The target is 3-hydroxyacyl-ACP dehydratase from Cytophagales.

Target sequence: MLLNDLYFLQSVSDTGETVTFDLLVKVDHPLYKGHFPGRPVTPGVVLAEMVKELLESLLGKSLEMVRMRQCKFLSAHDPGRYPQIGISVSWTPGDEYTVQASGSFQSEVFFRLSACYREA

Starting binder sequence: NVQEDFSEVDRLMMMIDFDDDFDNEEIIIRELIELYRRLRRAKKKVKDPVMLLIIRRYINLLIVAIRQLLRPVGGEEILEEFDEEIEEDQ

The predicted pose of the binder on its target:
């Protein structure tokens, strides 16, 4: 679990449709030594893992991704430049959770993810 | 190295539209399968627990993407072969 190891929750806001998590990423985490020396970049799958872990925390369930509709890594998240990332999540429950998510800070959007998850 | 493979997965994902049944290039699918195989091999050699977690997550992302890209008409034989490969890797 990367939550409380790589990244830490600072605040949560819930508009009824969307939950937004303000996160701080630990720039000196061992992950960034190799990815990449002198130029830390959060790997795309780590951004996707943040979405899954945060949703699991909200729902009190373990989840697995079963389909993607969109998975776009639009801009690199460099925690050396700014350790913040805001993750916004919305979902529709059912047999599968259809999830829409994005990660951003200020005006920069790092990723968009639209995917279906099942309870694992 | 695995970090370059991670970046290549991220780049290829930008090129794919999973909702549009427009022709996904056979080359992209083949590159994803090759990256899957490279990361499976790396998983056997890497000992660092953080790197293993990330490798496993990239492998899972690749499996979901590859299976989904191969479901449209014309991909069924390759999908069956890929599913067999996944089972053997288990």
């Amino acid at each position: 679990m990367l939550l409380n190891d790589l990244y830490f929750l600072q605040s949560v806001s819930d508009t009824g449709e969307t939950v937004t998590f303000d996160l701080l990423v630990k720039v000196d985490h061992p992950l960034y030594k190799g990815h990449f020396p002198g130029r830390p970049v959060t790997p795309g799958v780590v951004l996707a893992e943040m979405v899954k872990e945060l949703l699991e925390s909200l729902l009190g369930k373990s989840l697995e991704m079963v389909r993607m509709r969109q998975c776009k890594f639009l801009s690199a998240h460099d925690p050396g430049r700014y350790p913040q990332i805001g993750i916004s999540v919305s979902w529709t429950p059912g047999d599968e959770y259809t999830v829409q998510a994005s990660g951003s800070f200020q005006s920069e959007v790092f990723f968009r993810l639209s995917a279906c998850y099942r309870e694992a | 190295n695995v970090q370059e493979d991670f970046s290549e997965v991220d780049r290829l994902m930008m090129m794919i539209d999973f909702d549009d049944d427009f022709d996904n290039e056979e080359i992209i699918i083949r590159e994803l399968i090759e990256l899957y195989r490279r990361l499976r091999r790396a998983k056997k050699k890497v000992k660092d627990p953080v790197m293993l977690l990330i490798i496993r997550r990239y492998i899972n992302l690749l499996i979901v993407a590859i299976r989904q890209l191969l479901r449209p008409v014309g991909g069924e034989e390759i999908l069956e072969e890929f599913d067999e490969e996944i089972e053997e890797d288990q």

Every structure and binding outcome here is a computed prediction, and none has been measured.

## Mutant 1: positions 64 and 89

In the variant with leucine in place of the binder's Val64 and asparagine in place of its Asp89, predicted recognition of the target improves over the starting design. On binder helix 3, Val64 lies against target Met65, Arg67 and Met68, while leucine meets target Met65 and Val66. The longer hydrophobic side chain may fit this strand better. Position 89, on helix 4, makes no lasting contact either way, but we cannot separate the two effects. Both mutations go forward into our working design.

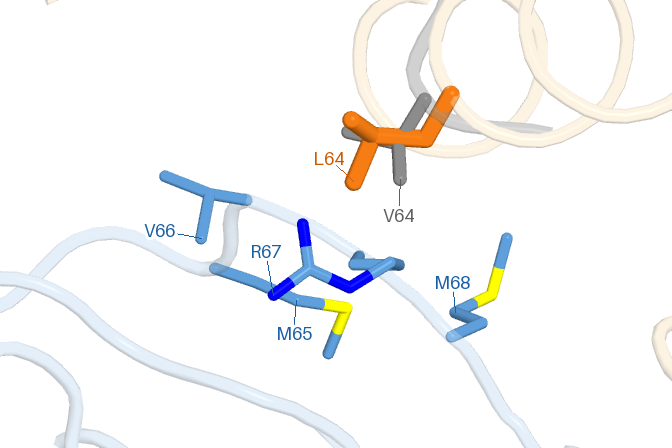
Leucine (orange) in place of Val64 (gray), with target Met65, Val66, Arg67 and Met68 in blue. Here and below, any dashes link polar atoms that lie close in one sampled model; the text counts only contacts that most of the models share.

## Mutant 2: positions 50 and 54

With histidine in place of Val50 and valine in place of Ile54, both on helix 3, the binder is predicted to hold the target about as firmly. Histidine keeps target His29 and also reaches Pro30 and Leu31. The smaller Val54 keeps target Leu31 but trades Val46 for Pro43. Elsewhere, binder Asp10 and Tyr58 each lose a hydrogen bond, so gains and losses may cancel. We keep neither mutation.

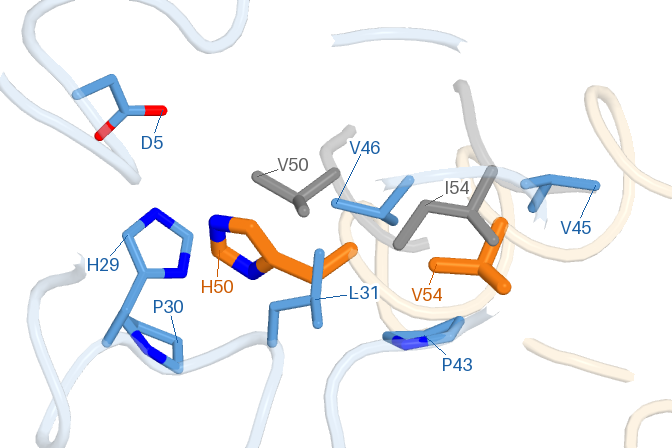
Histidine in place of Val50 and valine in place of Ile54, with target His29, Pro30, Leu31, Pro43 and Val46.

## Mutant 3: positions 3 and 19

Now look at leucine in place of Gln3 and arginine in place of Asp19. The prediction is reduced binding. On binder helix 1, leucine covers the same target loop as glutamine, Gly34 to Phe36, but its side chain cannot hydrogen-bond. In the binder's loop, Asp19 grazes target Arg69, whereas arginine finds no stable partner, perhaps because like charges repel. The working design stands.

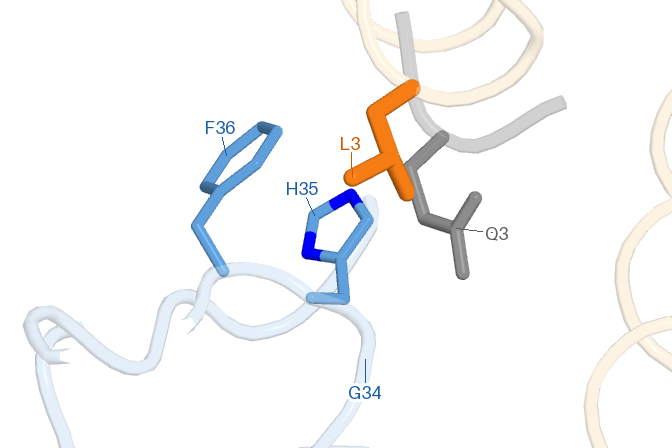
Leucine in place of Gln3, with target Gly34, His35 and Phe36.

## Mutant 4: positions 7 and 18

My expectation from the modelling is that lysine in place of Ser7, with isoleucine in place of Phe18, weakens binding greatly. On helix 1, lysine rests on target Phe36, which serine only skims. In the loop, Phe18 lies on target Met68 and Arg69; isoleucine swaps Met68 for Arg67 and pairs its backbone with Arg69. Meanwhile, binder Met13 leaves target Cys71 and Phe73, and binder Met14 loses its backbone bond to target Lys72. The new contacts may come at the expense of how this segment sits, and we drop both mutations.

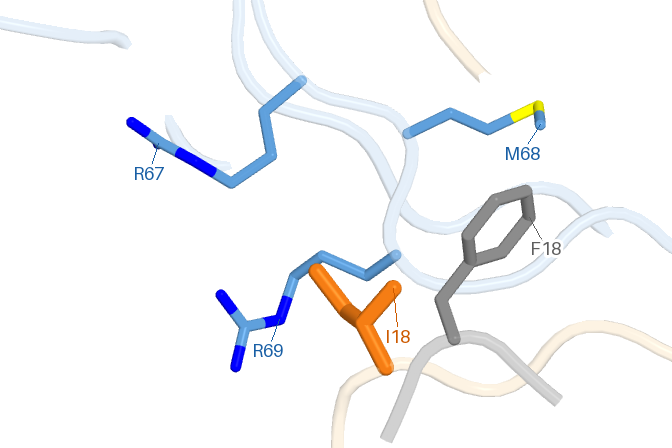
Isoleucine in place of Phe18, with target Arg67, Met68 and Arg69.

## Mutant 5: positions 6 and 68

If the binder takes tyrosine in place of Phe6 and leucine in place of Gln68, the complex is expected to form about as readily. On helix 1, tyrosine makes fuller contact with target His35. On helix 3, leucine gives up glutamine's contact with target Arg67 and its hydrogen bond to the target's Met68 backbone. Either those are dispensable or the gains offset them. The working design is unchanged.

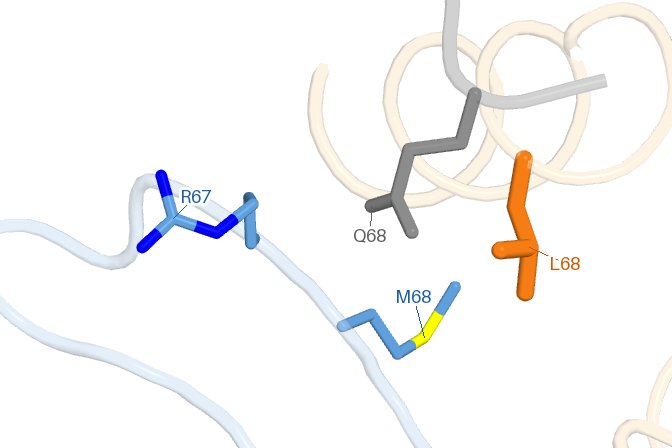
Leucine in place of Gln68, with target Arg67 and Met68.

## Mutant 6: positions 13 and 15

In the mutant with isoleucine in place of Met13 and aspartate in place of Met15, predicted recognition roughly equals the working design's. Both sit near the end of helix 1. Met13 spans target Met68, Cys71 and Phe73, while the shorter isoleucine reaches only Cys71. Aspartate loses a faint contact with target Lys72. A new backbone bond from binder Phe18 to target Arg69 may compensate. Neither mutation goes forward.

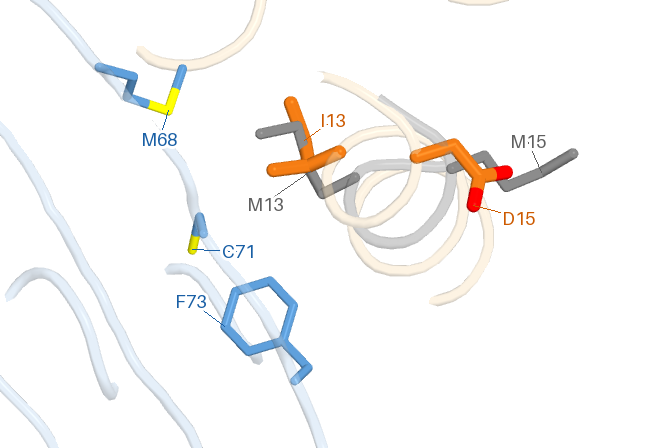
Isoleucine in place of Met13 and aspartate in place of Met15, with target Met68, Cys71 and Phe73.

## Mutant 7: positions 18 and 58

With histidine in place of Phe18 and arginine in place of Tyr58, the binder's modelled hold is far weaker. Tyr58, on helix 3, normally nestles against target Pro43 and Val45 and hydrogen-bonds to the backbone of Gly44 and Val45, while binder Phe18 covers target Met68 and Arg69. The mutant cannot be placed reliably, so its contacts are unknown. Making two aromatic positions more polar plausibly spoils their packing, and we discard the pair.

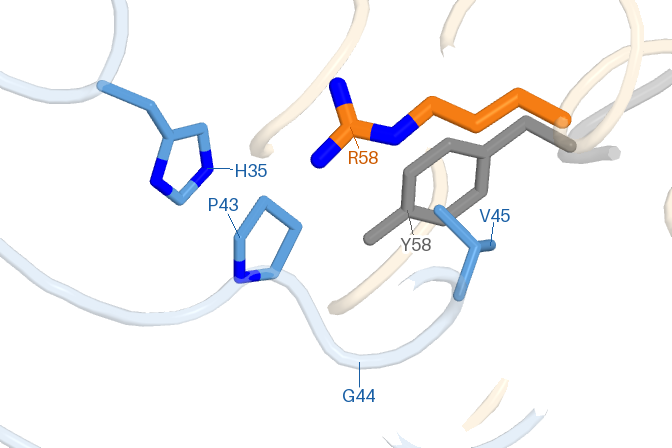
Arginine in place of Tyr58, with target His35, Pro43, Gly44 and Val45.

## Mutant 8: positions 50 and 51

Consider tyrosine in place of Val50 and threonine in place of Met51, on helix 3. The prediction is enhanced binding. Valine touches only target His29, whereas tyrosine also reaches Leu2, Asp5, Pro30 and Leu31 and hydrogen-bonds to Asp5. A broad ring with a polar tip seems suited to these loops, which mix hydrophobic and polar groups. Binder position 51 has no persistent contact before or after, though it could contribute indirectly. Both mutations join the working design.

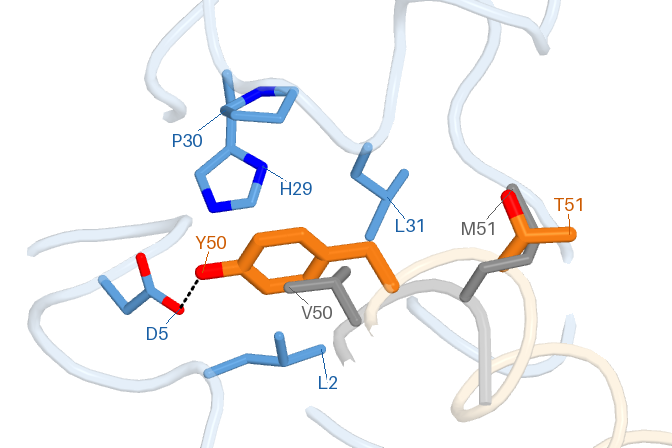
Tyrosine in place of Val50 and threonine in place of Met51, with target Leu2, Asp5, His29, Pro30 and Leu31.

## Mutant 9: positions 10 and 18

Proline in place of Asp10, with tyrosine in place of Phe18, is expected to weaken binding sharply. Proline keeps aspartate's contact with target Phe73 but loses its hydrogen bond to the target's Gly44 backbone. Lacking an amide hydrogen, it may also distort helix 1. Tyrosine keeps phenylalanine's partners and adds target Gln70, yet the whole binder shifts on the target. We retain the working design.

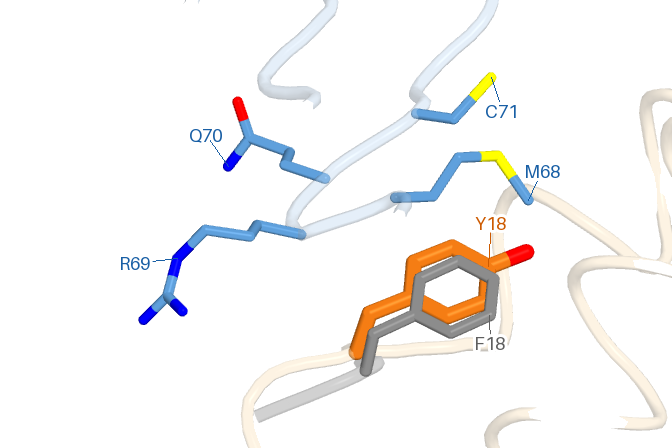
Tyrosine in place of Phe18, with target Met68, Arg69, Gln70 and Cys71.

## Mutant 10: positions 6 and 50

If we put isoleucine in place of Phe6 and serine in place of Tyr50, the complex is predicted to form less readily. Phe6 rests on target His35 in the working design, and isoleucine only brushes it. Serine touches target Leu31 and bonds to its backbone but loses tyrosine's other partners. That suggests a hydroxyl is no substitute for the ring's reach. Neither mutation is kept.

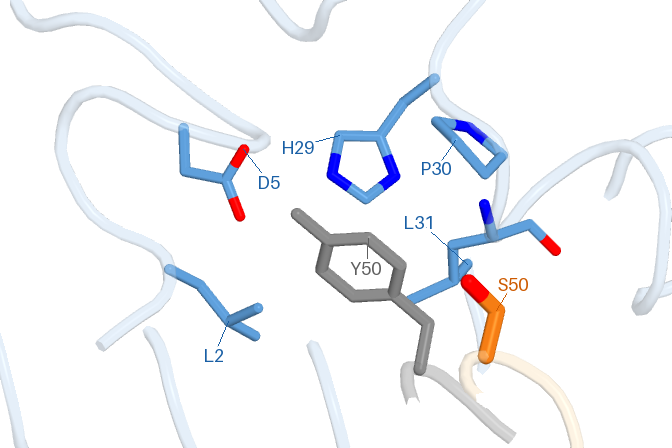
Serine in place of Tyr50, with target Leu2, Asp5, His29, Pro30 and Leu31.

## Mutant 11: positions 3 and 50

In the mutant with glycine in place of Gln3 and histidine in place of Tyr50, computed recognition is poorer than in the working design. There, Gln3 lies along target Gly34 to Phe36 and hydrogen-bonds to His35; glycine, with no side chain, scarcely meets that loop. Histidine retains target His29, Pro30 and Leu31 but misses Leu2 and Asp5. Either loss could matter, and we leave both mutations behind.

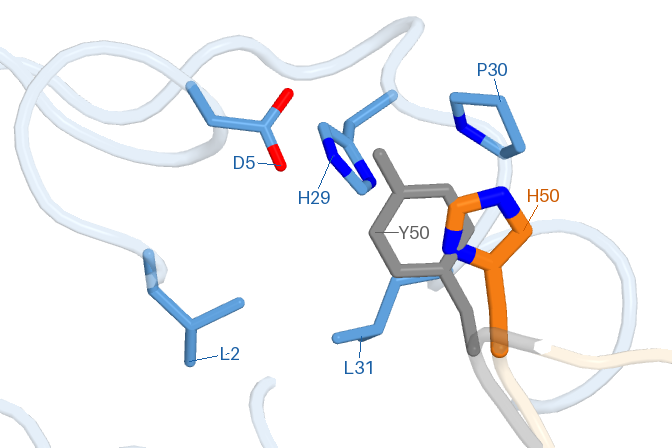
Histidine in place of Tyr50, with target Leu2, Asp5, His29, Pro30 and Leu31.

## Mutant 12: positions 3 and 6

With methionine in place of Gln3 and histidine in place of Phe6, the binder is predicted to hold on less firmly. Methionine keeps only target Phe36 and loses the hydrogen bond to target His35. Binder His6 now bonds to that histidine, replacing phenylalanine's packing, but this apparently falls short. Binder Asp10 and Tyr58 also each lose a bond to the target backbone. The working design stays.

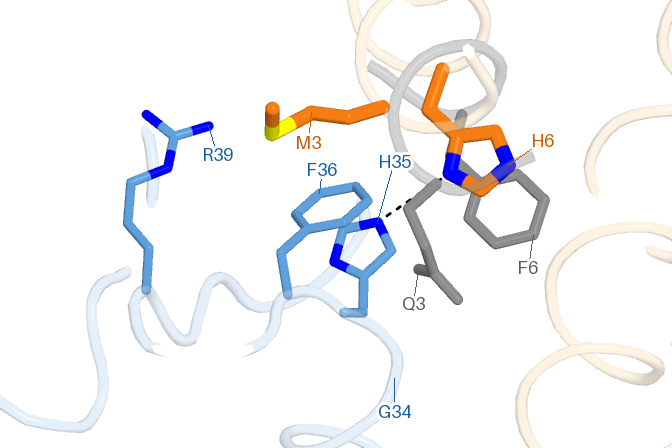
Methionine in place of Gln3 and histidine in place of Phe6, with target Gly34, His35 and Phe36.

## Mutant 13: positions 14 and 54

Take valine in place of Met14 and valine in place of Ile54. The prediction is essentially unchanged binding. On helix 1, Val14 loses methionine's packing against target Lys72 and Leu74 but keeps Phe73 and the hydrogen bond to Lys72. That bond comes from the binder's backbone, which may explain the tolerance. Val54 gives up target Val46 while holding Leu31 and Pro43. We adopt neither mutation.

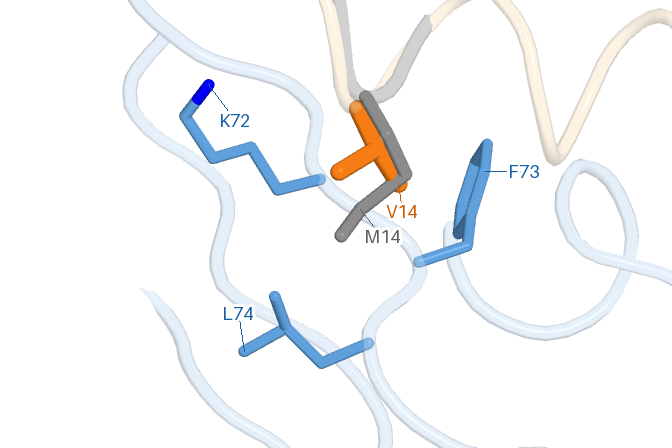
Valine in place of Met14, with target Lys72, Phe73 and Leu74.

## Mutant 14: positions 4 and 54

I expect from the modelling that isoleucine in place of Glu4, with threonine in place of Ile54, weakens binding. Position 4, on helix 1, only skims the target either way. Threonine keeps target Pro43 but loses Leu31 and Val46, and binder Gln3 slips off target Gly34 and His35. Since the similarly sized valine is tolerated at position 54, polarity in a hydrophobic patch is a plausible cause. We set this pair aside.

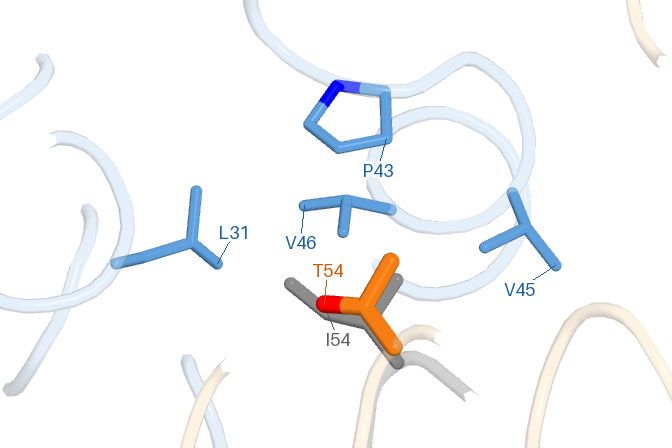
Threonine in place of Ile54, with target Leu31, Pro43, Val45 and Val46.

## Mutant 15: positions 3 and 18

If the binder carries tryptophan in place of Gln3 and tyrosine in place of Phe18, the modelled complex forms less readily. Tryptophan moves the hydrogen bond from target His35 to the Gly34 backbone and trades target Phe36 for Pro43. Binder Phe6 loses target His35, possibly crowded out by the large ring. Tyr18 keeps phenylalanine's partners, so its contacts reveal no penalty. We keep the working design.

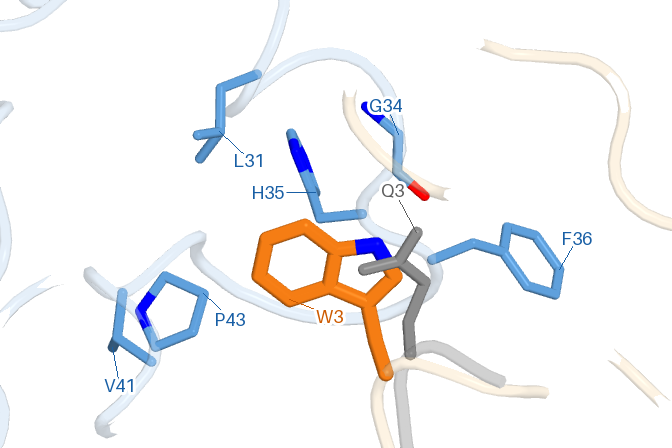
Tryptophan in place of Gln3, with target Gly34, His35, Phe36 and Pro43.

## Mutant 16: positions 6 and 57

In the mutant with leucine in place of Phe6 and phenylalanine in place of Arg57, predicted recognition is poorer. On helix 3, phenylalanine still meets target Val45 and Glu49 but cannot form arginine's salt bridge to Glu49. That may cost more than is gained by removing a positive charge near target Lys52. Leucine also loosens the contact with target His35, which binder Gln3 loses altogether. Neither mutation goes forward.

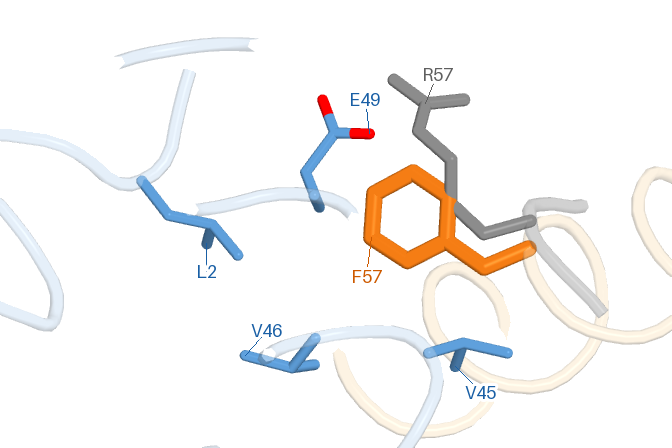
Phenylalanine in place of Arg57, with target Leu2, Val45, Val46 and Glu49.

## Mutant 17: positions 10 and 57

With lysine in place of Asp10 and lysine in place of Arg57, the binder is expected to hold the target less firmly. Lys57 preserves the contact with target Val45 and the salt bridge to Glu49, though it packs less against that glutamate. Lys10 stays on target Phe73 but loses the Gly44 backbone bond, presumably because lysine cannot accept a hydrogen bond as aspartate does. Binder Gln3 again leaves target Gly34 and His35. We drop both mutations.

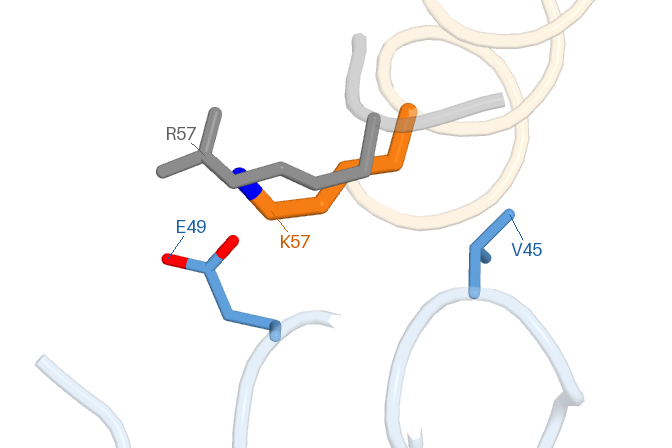
Lysine in place of Arg57, with target Val45 and Glu49.

## Mutant 18: positions 3 and 58

Look at isoleucine in place of Gln3 and phenylalanine in place of Tyr58. The prediction is greatly reduced binding. Isoleucine retains only target Phe36. Phenylalanine stays on target Val45 but loses Pro43 and the hydrogen bonds to the Gly44 and Val45 backbone. This suggests that tyrosine's hydroxyl is an anchor, although the loss of glutamine may share the blame. The working design stands.

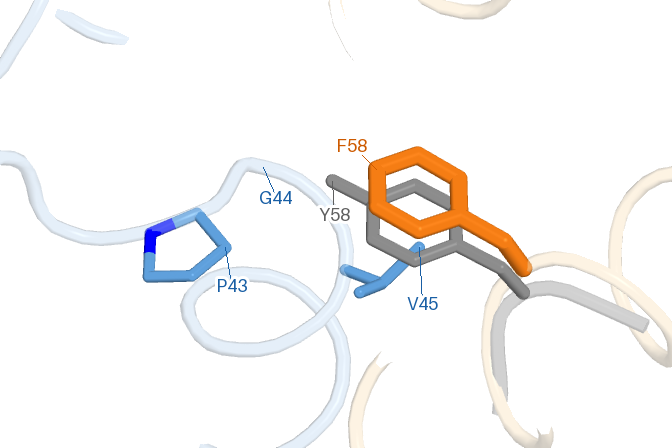
Phenylalanine in place of Tyr58, with target Pro43, Gly44 and Val45.

## Mutant 19: positions 58 and 65

Isoleucine in place of Tyr58, with isoleucine in place of Ala65, is expected to weaken binding severely. Ile58 touches only target Val45, with neither ring nor hydroxyl to offer. Position 65, further along helix 3, just grazes target Met68 in either form. Binder Val9 and Asp10 gain contacts around target Val45, while binder Met14 and Ile16 lose their backbone bonds to target Lys72, as though helix 1 settles into the vacated space. We keep neither mutation.

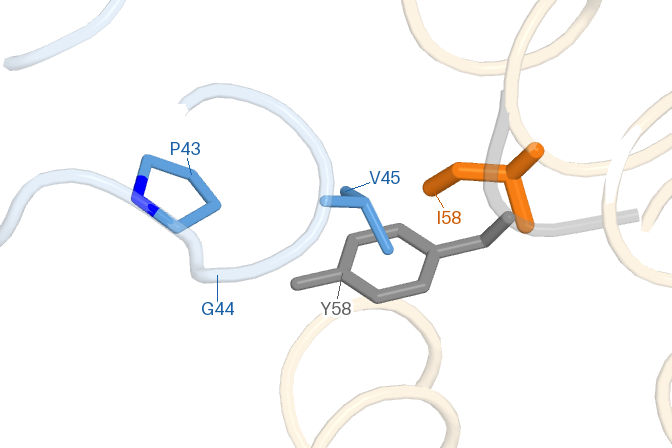
Isoleucine in place of Tyr58, with target Pro43, Gly44 and Val45.

## What this target wants

The best design overall is mutant 8, with leucine in place of Val64, asparagine in place of Asp89, tyrosine in place of Val50 and threonine in place of Met51. It is predicted to bind better than the starting design, and its interface is modelled with confidence.

Final binder sequence: NVQEDFSEVDRLMMMIDFDDDFDNEEIIIRELIELYRRLRRAKKKVKDPYTLLIIRRYINLLILAIRQLLRPVGGEEILEEFDEEIEENQ

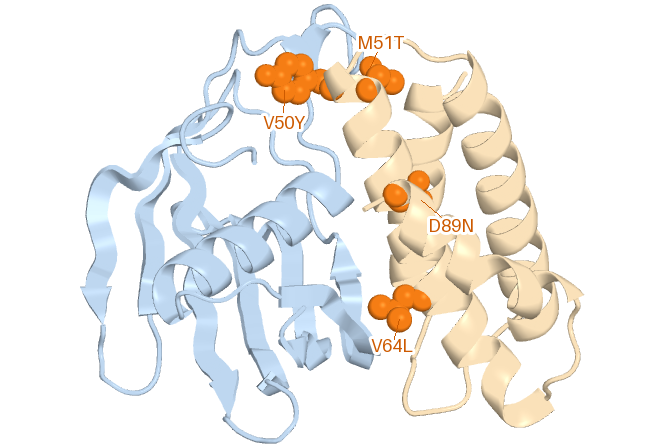
The final complex, with the target pale blue, the binder pale orange and side chains that differ from the start as orange spheres.

Because the mutations come in pairs, each position's role is an inference. On binder helix 3, the predictions favor tyrosine at 58, bonding to the target's Gly44 and Val45 backbone, and tyrosine at 50, spanning the loops around target Asp5 and His29. They also favor hydrophobic isoleucine or valine at 54, a positive side chain at 57 facing target Glu49, and leucine at 64 against the target strand.

On binder helix 1 and the following loop, they favor glutamine at 3 and phenylalanine or tyrosine at 6 beside target His35, aspartate at 10 near target Gly44, and phenylalanine at 18 over target Met68 and Arg69. Binder positions 13 and 14 appear to accept smaller hydrophobic residues, and 15 and 68 also seem forgiving.

The predictions argue against shrinking the binder's Tyr50, making position 54 polar, removing the charge at 57, replacing Gln3 or Phe18, and putting proline or lysine at 10. Above all, they favor keeping the binder's Tyr58, since every mutant without it is predicted to bind far worse.